# Swaps in a minibinder against a BrnT family toxin

The target was a BrnT family toxin from the Microgenomates group.

Target sequence: MVDDIVVDVLIVESDRPEHIAKHKITIDEVIQVIENDYVYIEGRGKRWLLIGKTKKGRFLTVIIGERREKNTYGLITSRPARRDERAFYKEFTIKVGGEENDQDKKN

Starting binder sequence: QSEYLIVYRRRKGAPKPEKIEFEIPSELLDKAGWEALSRKSQSEAEFDKALEKFDKALREIFAIMDKQLQ

A model of the two together, with the target as the first chain:
Amino acid sequence: MVDDIVVDVLIVESDRPEHIAKHKITIDEVIQVIENDYVYIEGRGKRWLLIGKTKKGRFLTVIIGERREKNTYGLITSRPARRDERAFYKEFTIKVGGEENDQDKKN
Amino acid sequence: QSEYLIVYRRRKGAPKPEKIEFEIPSELLDKAGWEALSRKSQSEAEFDKALEKFDKALREIFAIMDKQLQ
Repeated sequence: MVDDIVVDVLIVESDRPEHIAKHKITIDEVIQVIENDYVYIEGRGKRWLLIGKTKKGRFLTVIIGERREKNTYGLITSRPARRDERAFYKEFTIKVGGEENDQDKKN
Repeated sequence: QSEYLIVYRRRKGAPKPEKIEFEIPSELLDKAGWEALSRKSQSEAEFDKALEKFDKALREIFAIMDKQLQ
């Protein structure tokens, strides 16, 4: 019953890079998470929390909100994933194999 | 009162993510303050306060989800 999210466009308003820069996170790293495997949680008011990894294996939590345009989301914030969030990610990917925290053996 | 929190796993190349449903108290979902976190034109102090409240609620949500996966 719940529709899948598809992030074709990520809108980054001018104040958002400062919010994430204090965690030493770049927009490129956020995009890497969105373009790879991630788990996501539907929140209130058409907002989502994503947990995933960058190309170098850094775990990030990314929070996005739906925009009017189809498949378009705005970046709310990002921060390093907590231990509980990383564990949750691993629970969803553990059946994929023994590789570090990021596996998709069926794809 | 409880609501289901739906978690989606995106698989590379899959047309549709796998989903797993979790039973989460609705008060906890509301307590996270998703709207406050997304407000435009708020000060850094206001944003940091909203994120702290959000993260506190998230720890409880993840603890519940972890129990349901056990």

All structures, contacts and rankings described here were predicted by a model, and none was measured in an experiment.

## Round 1: asparagine in place of Ile6

With asparagine in place of Ile6, the binder ranked far better than the start and became the working design. The isoleucine, in the binder's first strand, had only grazed the target's Tyr40, Ile41 and Glu42. Asn6 made a backbone-to-backbone hydrogen bond with Glu42, extending the pairing between binder and target strands.

Farther along, the binder's Arg9 reached target Thr93 and Val96, and its Arg10 bonded to the backbone of target Asn36. The gain probably reflected better seating of the whole strand more than any single bond.

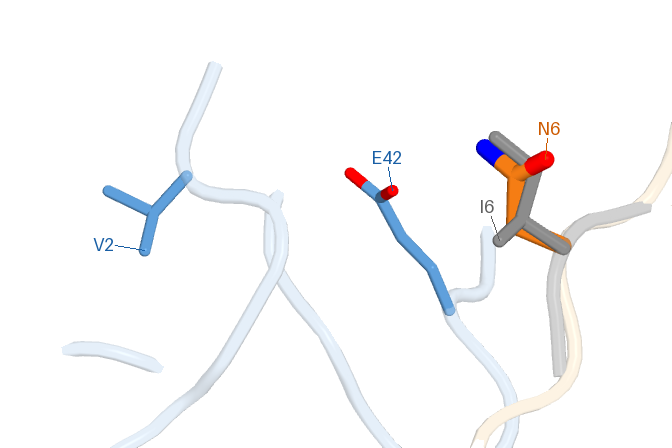
Asparagine in place of Ile6, with the old side chain in gray, the new one in orange and the target's Val2 and Glu42 in blue. These views use one predicted model apiece and draw its polar contacts as dashes; only those that persist from model to model count as bonds in the text.

## Round 2: histidine in place of Arg9, methionine in place of Leu58

Histidine in place of Arg9 and methionine in place of Leu58 together ranked better, and both entered the working design. On the first strand, His9 kept the arginine's contacts with target Phe92, Thr93 and Val96, though not its hydrogen bond to the Thr93 backbone. In the second helix, Leu58 had rested against target Leu49, whereas Met58 only brushed target Ile41 and Arg82.

Elsewhere, the binder's Trp34 gained contact with target Ile41. These changes did not clearly explain the improvement, and neither swap could be credited alone.

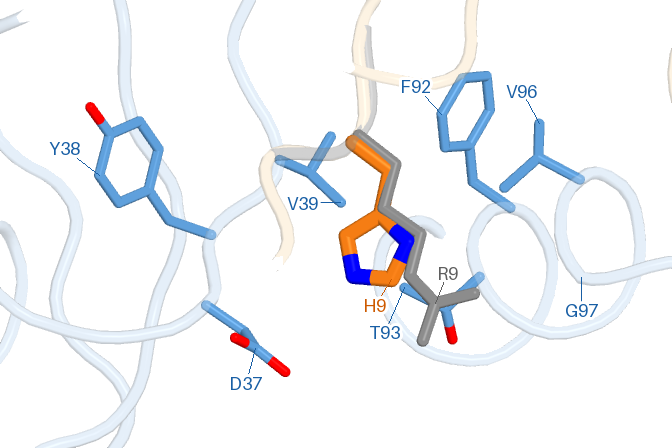
Histidine in place of Arg9, near the target's Val39, Phe92, Thr93 and Val96.

## Round 3: isoleucine in place of Val7

Isoleucine in place of Val7 ranked far worse and was dropped. Both side chains reached from the first strand to the target's Ile41, Phe88 and Phe92. Nearby, however, the binder's His9 lost target Val96, and its Arg10 lost the bond to target Asn36. The hydrophobic site may have been full already, so that even one extra carbon displaced the strand.

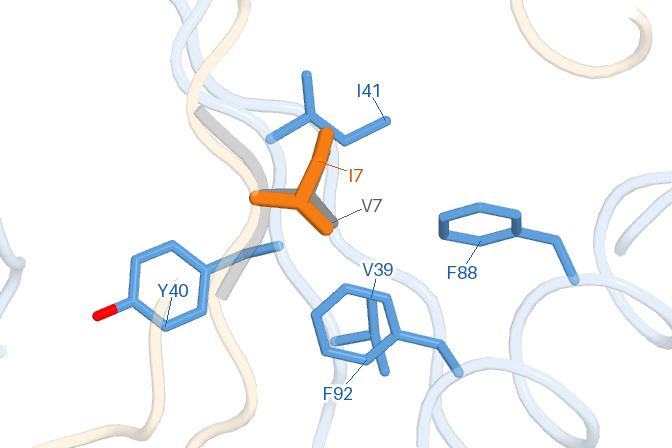
Isoleucine in place of Val7, beside the target's Ile41, Phe88 and Phe92.

## Round 4: lysine in place of Arg10

The ranking was about the same with lysine in place of Arg10, and the working design kept arginine. Either residue paired its backbone with target Tyr38 and lay against that ring and target Tyr40. Lysine exchanged the hydrogen bond to target Asn36 for one to the backbone of target Ile5, adding a salt bridge with target Asp4. Both long, positive side chains apparently suited this end of the first strand.

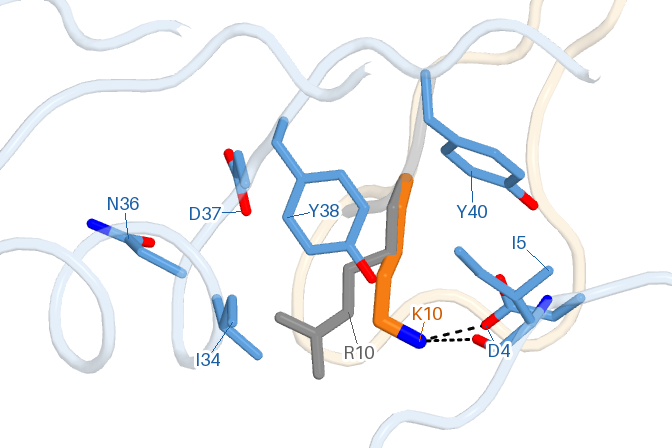
Lysine in place of Arg10, with the target's Asp4, Ile5, Asn36, Tyr38 and Tyr40.

## Round 5: arginine in place of Leu69

A variant with arginine in place of Leu69 ranked worse, so leucine stayed. At the end of the second helix, it had nestled against the target's Phe88, Glu91, Phe92 and Lys95. Arginine offered only a salt bridge with Glu91, and the binder's His9, Glu18 and Ile20 all lost target Val96. The charge pair was probably poor compensation for nonpolar contact with the target's aromatic rings.

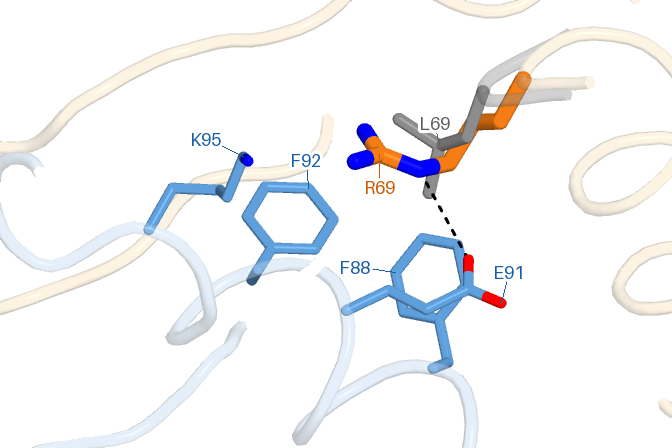
Arginine in place of Leu69, near the target's Phe88, Glu91, Phe92 and Lys95.

## Round 6: serine in place of His9, arginine in place of Phe62

Serine in place of His9, combined with arginine in place of Phe62, ranked far worse, and neither was kept. The short serine still touched target Phe92 but no longer Thr93 or Val96. Phe62, in the second helix, had sat among the target's Ile41, Ile51, Glu85 and Phe88. Of those, arginine retained only Phe88, while bonding to the backbone of target Asp84 and forming a salt bridge with target Glu91.

Taking a ring out of this largely hydrophobic site was a likely cost, although the serine may have contributed too.

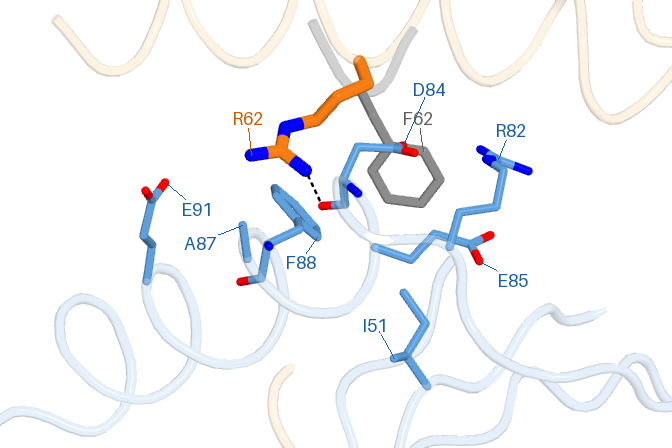
Arginine in place of Phe62, among the target's Ile51, Asp84, Glu85, Phe88 and Glu91.

## Round 7: lysine in place of Asn6, tryptophan in place of Met58

Lysine in place of Asn6 and tryptophan in place of Met58 left the ranking essentially unchanged, and the working design stood. Lys6 lost the asparagine's hydrogen bonds with target Glu42 and only skimmed that strand. The bulky Trp58 reached target Ile41 and Leu49, where methionine had made little contact. A gain may have offset a loss, or both may have been minor. In this combination, at least, the Glu42 bonds were dispensable.

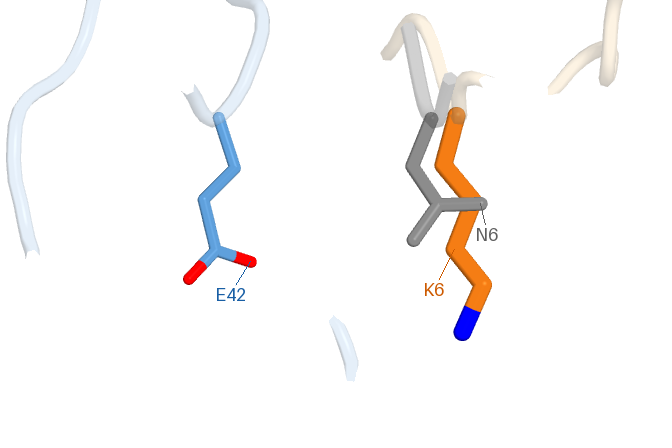
Lysine in place of Asn6, beside the target's Glu42.

## Round 8: histidine in place of Asp55

Histidine in place of Asp55 ranked about level with the working design and was not carried forward. From the second helix, the aspartate had formed salt bridges with the target's Arg79 and Arg82. Histidine instead leaned on Arg79 and hydrogen-bonded to it. A negative charge therefore seemed optional here when another polar contact replaced it.

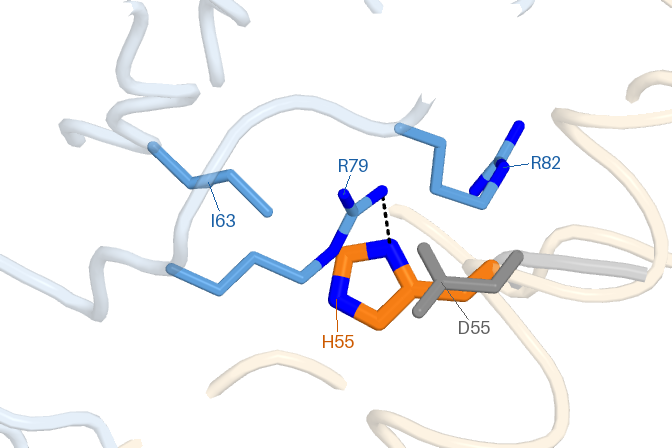
Histidine in place of Asp55, with the target's Ile63, Arg79 and Arg82.

## Round 9: leucine in place of Met58, tryptophan in place of Met65

With leucine in place of Met58 and tryptophan in place of Met65, the binder ranked far worse, and both methionines were retained. In the second helix, Leu58 regained target Leu49, while Trp65 touched target Phe88 as methionine had. The binder as a whole shifted, however: its Asn6 left target Glu42 to pair with target Val12, and its Tyr8 paired with target Leu10.

Since leucine at position 58 had been compatible with the original pose earlier, crowding by the large tryptophan was the likelier cause, though it was not tested alone.

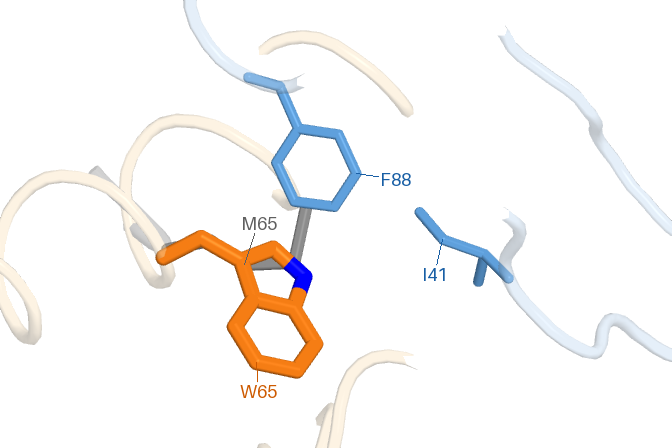
Tryptophan in place of Met65, near the target's Ile41 and Phe88.

## Round 10: phenylalanine in place of Ile20, proline in place of Arg59

No real change in rank followed from phenylalanine in place of Ile20 and proline in place of Arg59, and neither was adopted. On the second strand, Phe20 met target Phe92 and Val96 just as isoleucine had. Pro59 rested against target Arg82, removing a close approach between positive charges. Proline tends to strain a helix, which might have cancelled that relief, but the paired swaps left this open.

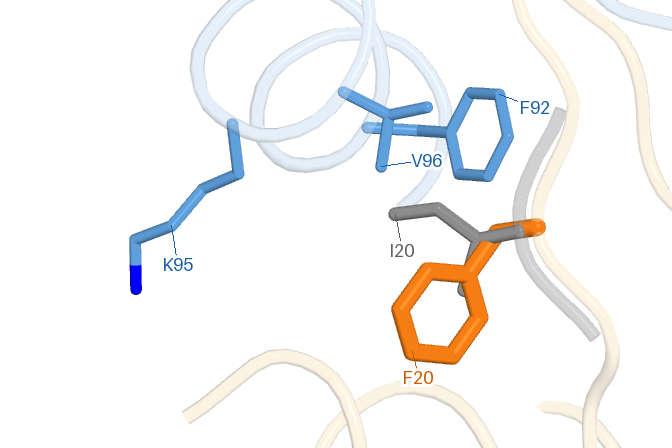
Phenylalanine in place of Ile20, beside the target's Phe92, Lys95 and Val96.

## Round 11: valine in place of Phe22, leucine in place of Arg59

Valine in place of Phe22 together with leucine in place of Arg59 ranked far worse and was set aside. Phe22 had reached from the second strand to the target's Phe88 and Phe92, whereas the smaller valine found no lasting partner on the target. Leu59 removed the like-charge pairing with target Arg82 and touched target Asp84.

Losing Arg59 had been tolerated in the previous round, so the missing aromatic ring was the more plausible explanation, although an effect of the leucine could not be excluded.

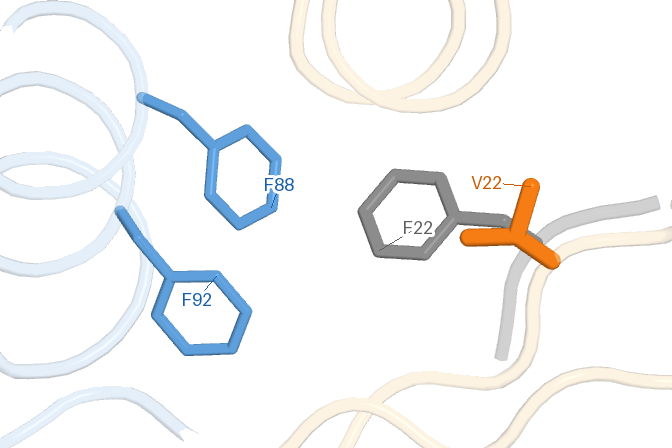
Valine in place of Phe22, with the target's Phe88 and Phe92.

## Round 12: glycine in place of His9, aspartate in place of Trp34

The variant carrying glycine in place of His9 and aspartate in place of Trp34 ranked far worse, leaving the working design as it was. Trp34, in the loop between the binder's helices, had spread across the target's Ile41, Gly43, Arg44, Arg47, Trp48 and Leu49. Aspartate made only a backbone hydrogen bond to Arg47. Gly9, lacking a side chain, gave up target Thr93 and Val96 and scarcely met Phe92. Both swaps uncovered target surface, and either could have driven the fall.

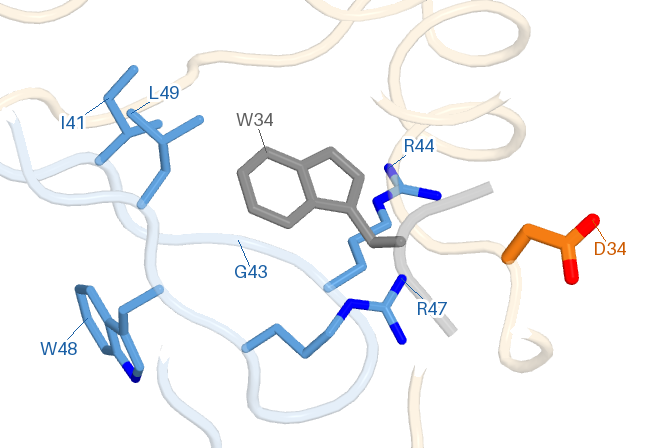
Aspartate in place of Trp34, near the target's Ile41, Arg44, Arg47, Trp48 and Leu49.

## Round 13: phenylalanine in place of Leu5, glycine in place of Tyr8

Two first-strand swaps, phenylalanine in place of Leu5 and glycine in place of Tyr8, ranked worse and were discarded. Phe5 preserved the leucine's contact with target Ile41. Tyr8 had lain against the target's Asp3, Tyr40 and Trp48, with hydrogen bonds to its Glu42 and the Asp3 backbone. Glycine kept only the backbone pairing with Tyr40. The lost ring and a more flexible strand probably explained the decline, though the swaps were not separated.

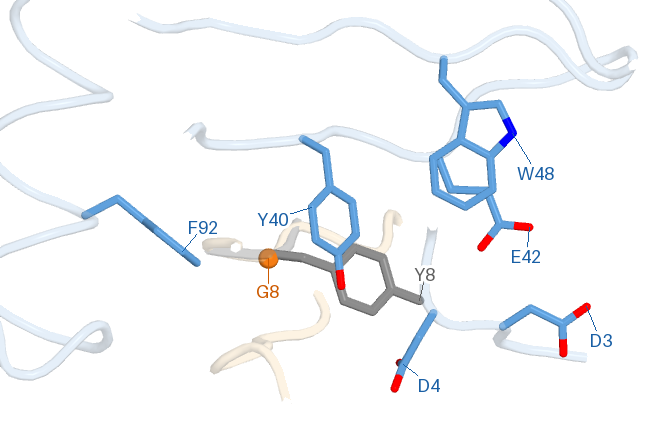
Glycine in place of Tyr8, with the target's Asp3, Tyr40, Glu42 and Trp48.

## Round 14: tyrosine in place of Leu37, serine in place of Arg39

The binder ranked worse with tyrosine in place of Leu37 and serine in place of Arg39, so neither loop swap was kept. Tyr37 held the backbone hydrogen bond to target Arg47 but left target Ile63 for Arg16 and Ile76. Arg39 had formed salt bridges with the target's Glu13 and Asp15, while lying against its Arg16 and near its Arg67, both also positive.

Serine made no consistent contact at all. Vacating that surface, losing Ile63, or both may have outweighed any relief from repulsion.

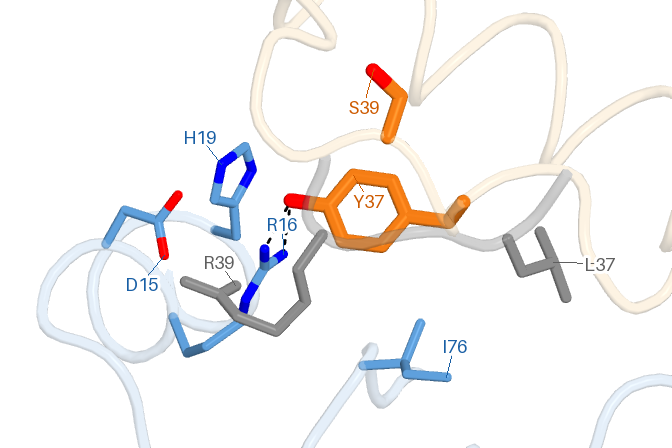
Serine in place of Arg39 and tyrosine in place of Leu37, with the old binder laid onto the new pose near the target's Asp15, Arg16, His19 and Ile76.

## Round 15: proline in place of Arg39, arginine in place of Asp66

Proline in place of Arg39 and arginine in place of Asp66 ranked better, and the pair joined the working design. Pro39 shed the arginine's salt bridges and repulsions but, unlike serine, stayed on the target, against Arg16 and Ile76. It may also have stiffened the loop. In the second helix, Asp66 had hardly reached the similarly negative target Glu91, whereas Arg66 formed a salt bridge with it and lay along target Phe88.

In contrast to round 5, this bridge came without sacrificing the binder's Leu69. Both swaps were plausible contributors, and their shares remained unknown.

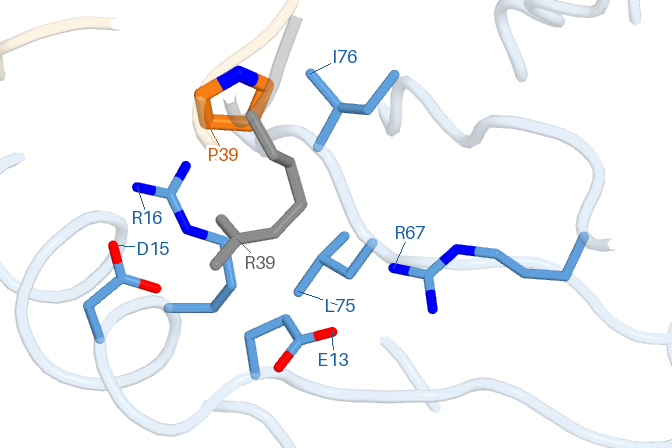
Proline in place of Arg39, among the target's Glu13, Asp15, Arg16, Arg67 and Ile76.

## Round 16: glycine in place of Ser38

Glycine in place of Ser38 ranked much the same, and serine remained. The loop lost the serine's hydrogen bond to target Arg47, and the binder's Pro39 slipped off target Arg16 and Ile76. Those contacts apparently mattered little, which suggested that Pro39's contact with the target was not the main source of the previous gain.

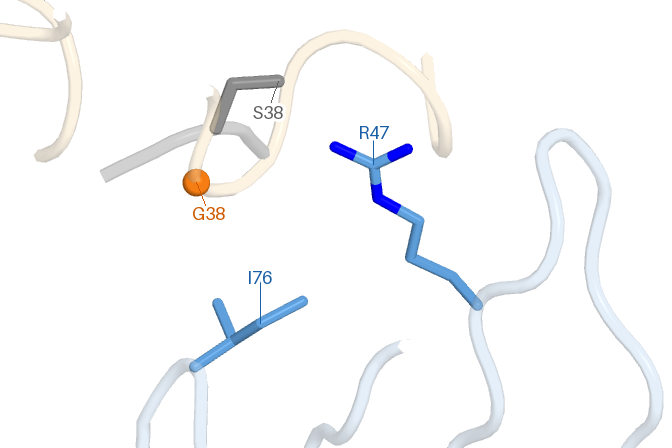
Glycine in place of Ser38, beside the target's Arg47 and Ile76.

## The design with Asn6, His9, Pro39, Met58 and Arg66

The best design overall came from round 15 and also carried the swaps of rounds 1 and 2. It ranked far better than the start, and its interface was predicted with confidence.

Final binder sequence: QSEYLNVYHRRKGAPKPEKIEFEIPSELLDKAGWEALSPKSQSEAEFDKALEKFDKAMREIFAIMRKQLQ

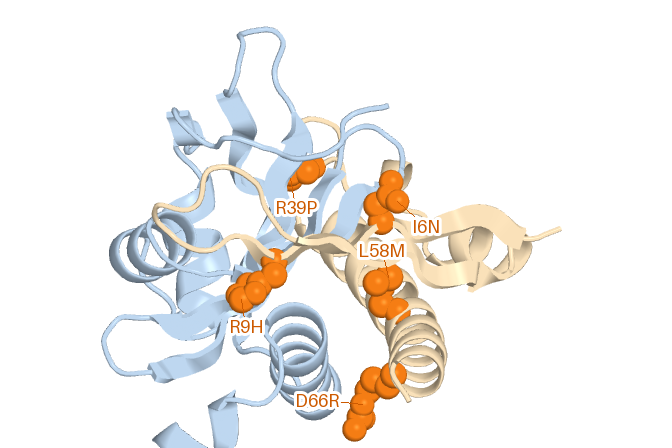
The whole final complex, with the target in pale blue, the binder in pale orange and the side chains that differ from the start as orange spheres.

## What the predictions favored

The predictions favored a binder strand paired with the target from Tyr38 to Glu42. Along that binder strand, they preferred asparagine to isoleucine at position 6 and valine to isoleucine at 7. The best designs had tyrosine at 8 and histidine at 9, while either arginine or lysine served at 10.

They also favored close hydrophobic cover of the target's Ile41, Phe88 and Phe92. The binder supplied this through Val7, aromatic rings at 22 and 62, methionine at 65 and leucine at 69. Its loop added a broad tryptophan at 34, across target Arg44 and Leu49, and a leucine at 37 against target Ile63. At the edges, proline at 39 was favored jointly with arginine at 66, which faced target Glu91. Binder positions 20, 38, 55, 58 and 59 each tolerated some change.

The changes to avoid, by these predictions, were extra bulk at binder positions 7 and 65, small residues at 8, 9, 22 and 34, and charge in place of hydrophobic contact at 62 and 69. Only the warnings for 7 and 69 rested on single swaps. A new salt bridge appeared most useful when it left the hydrophobic contacts intact.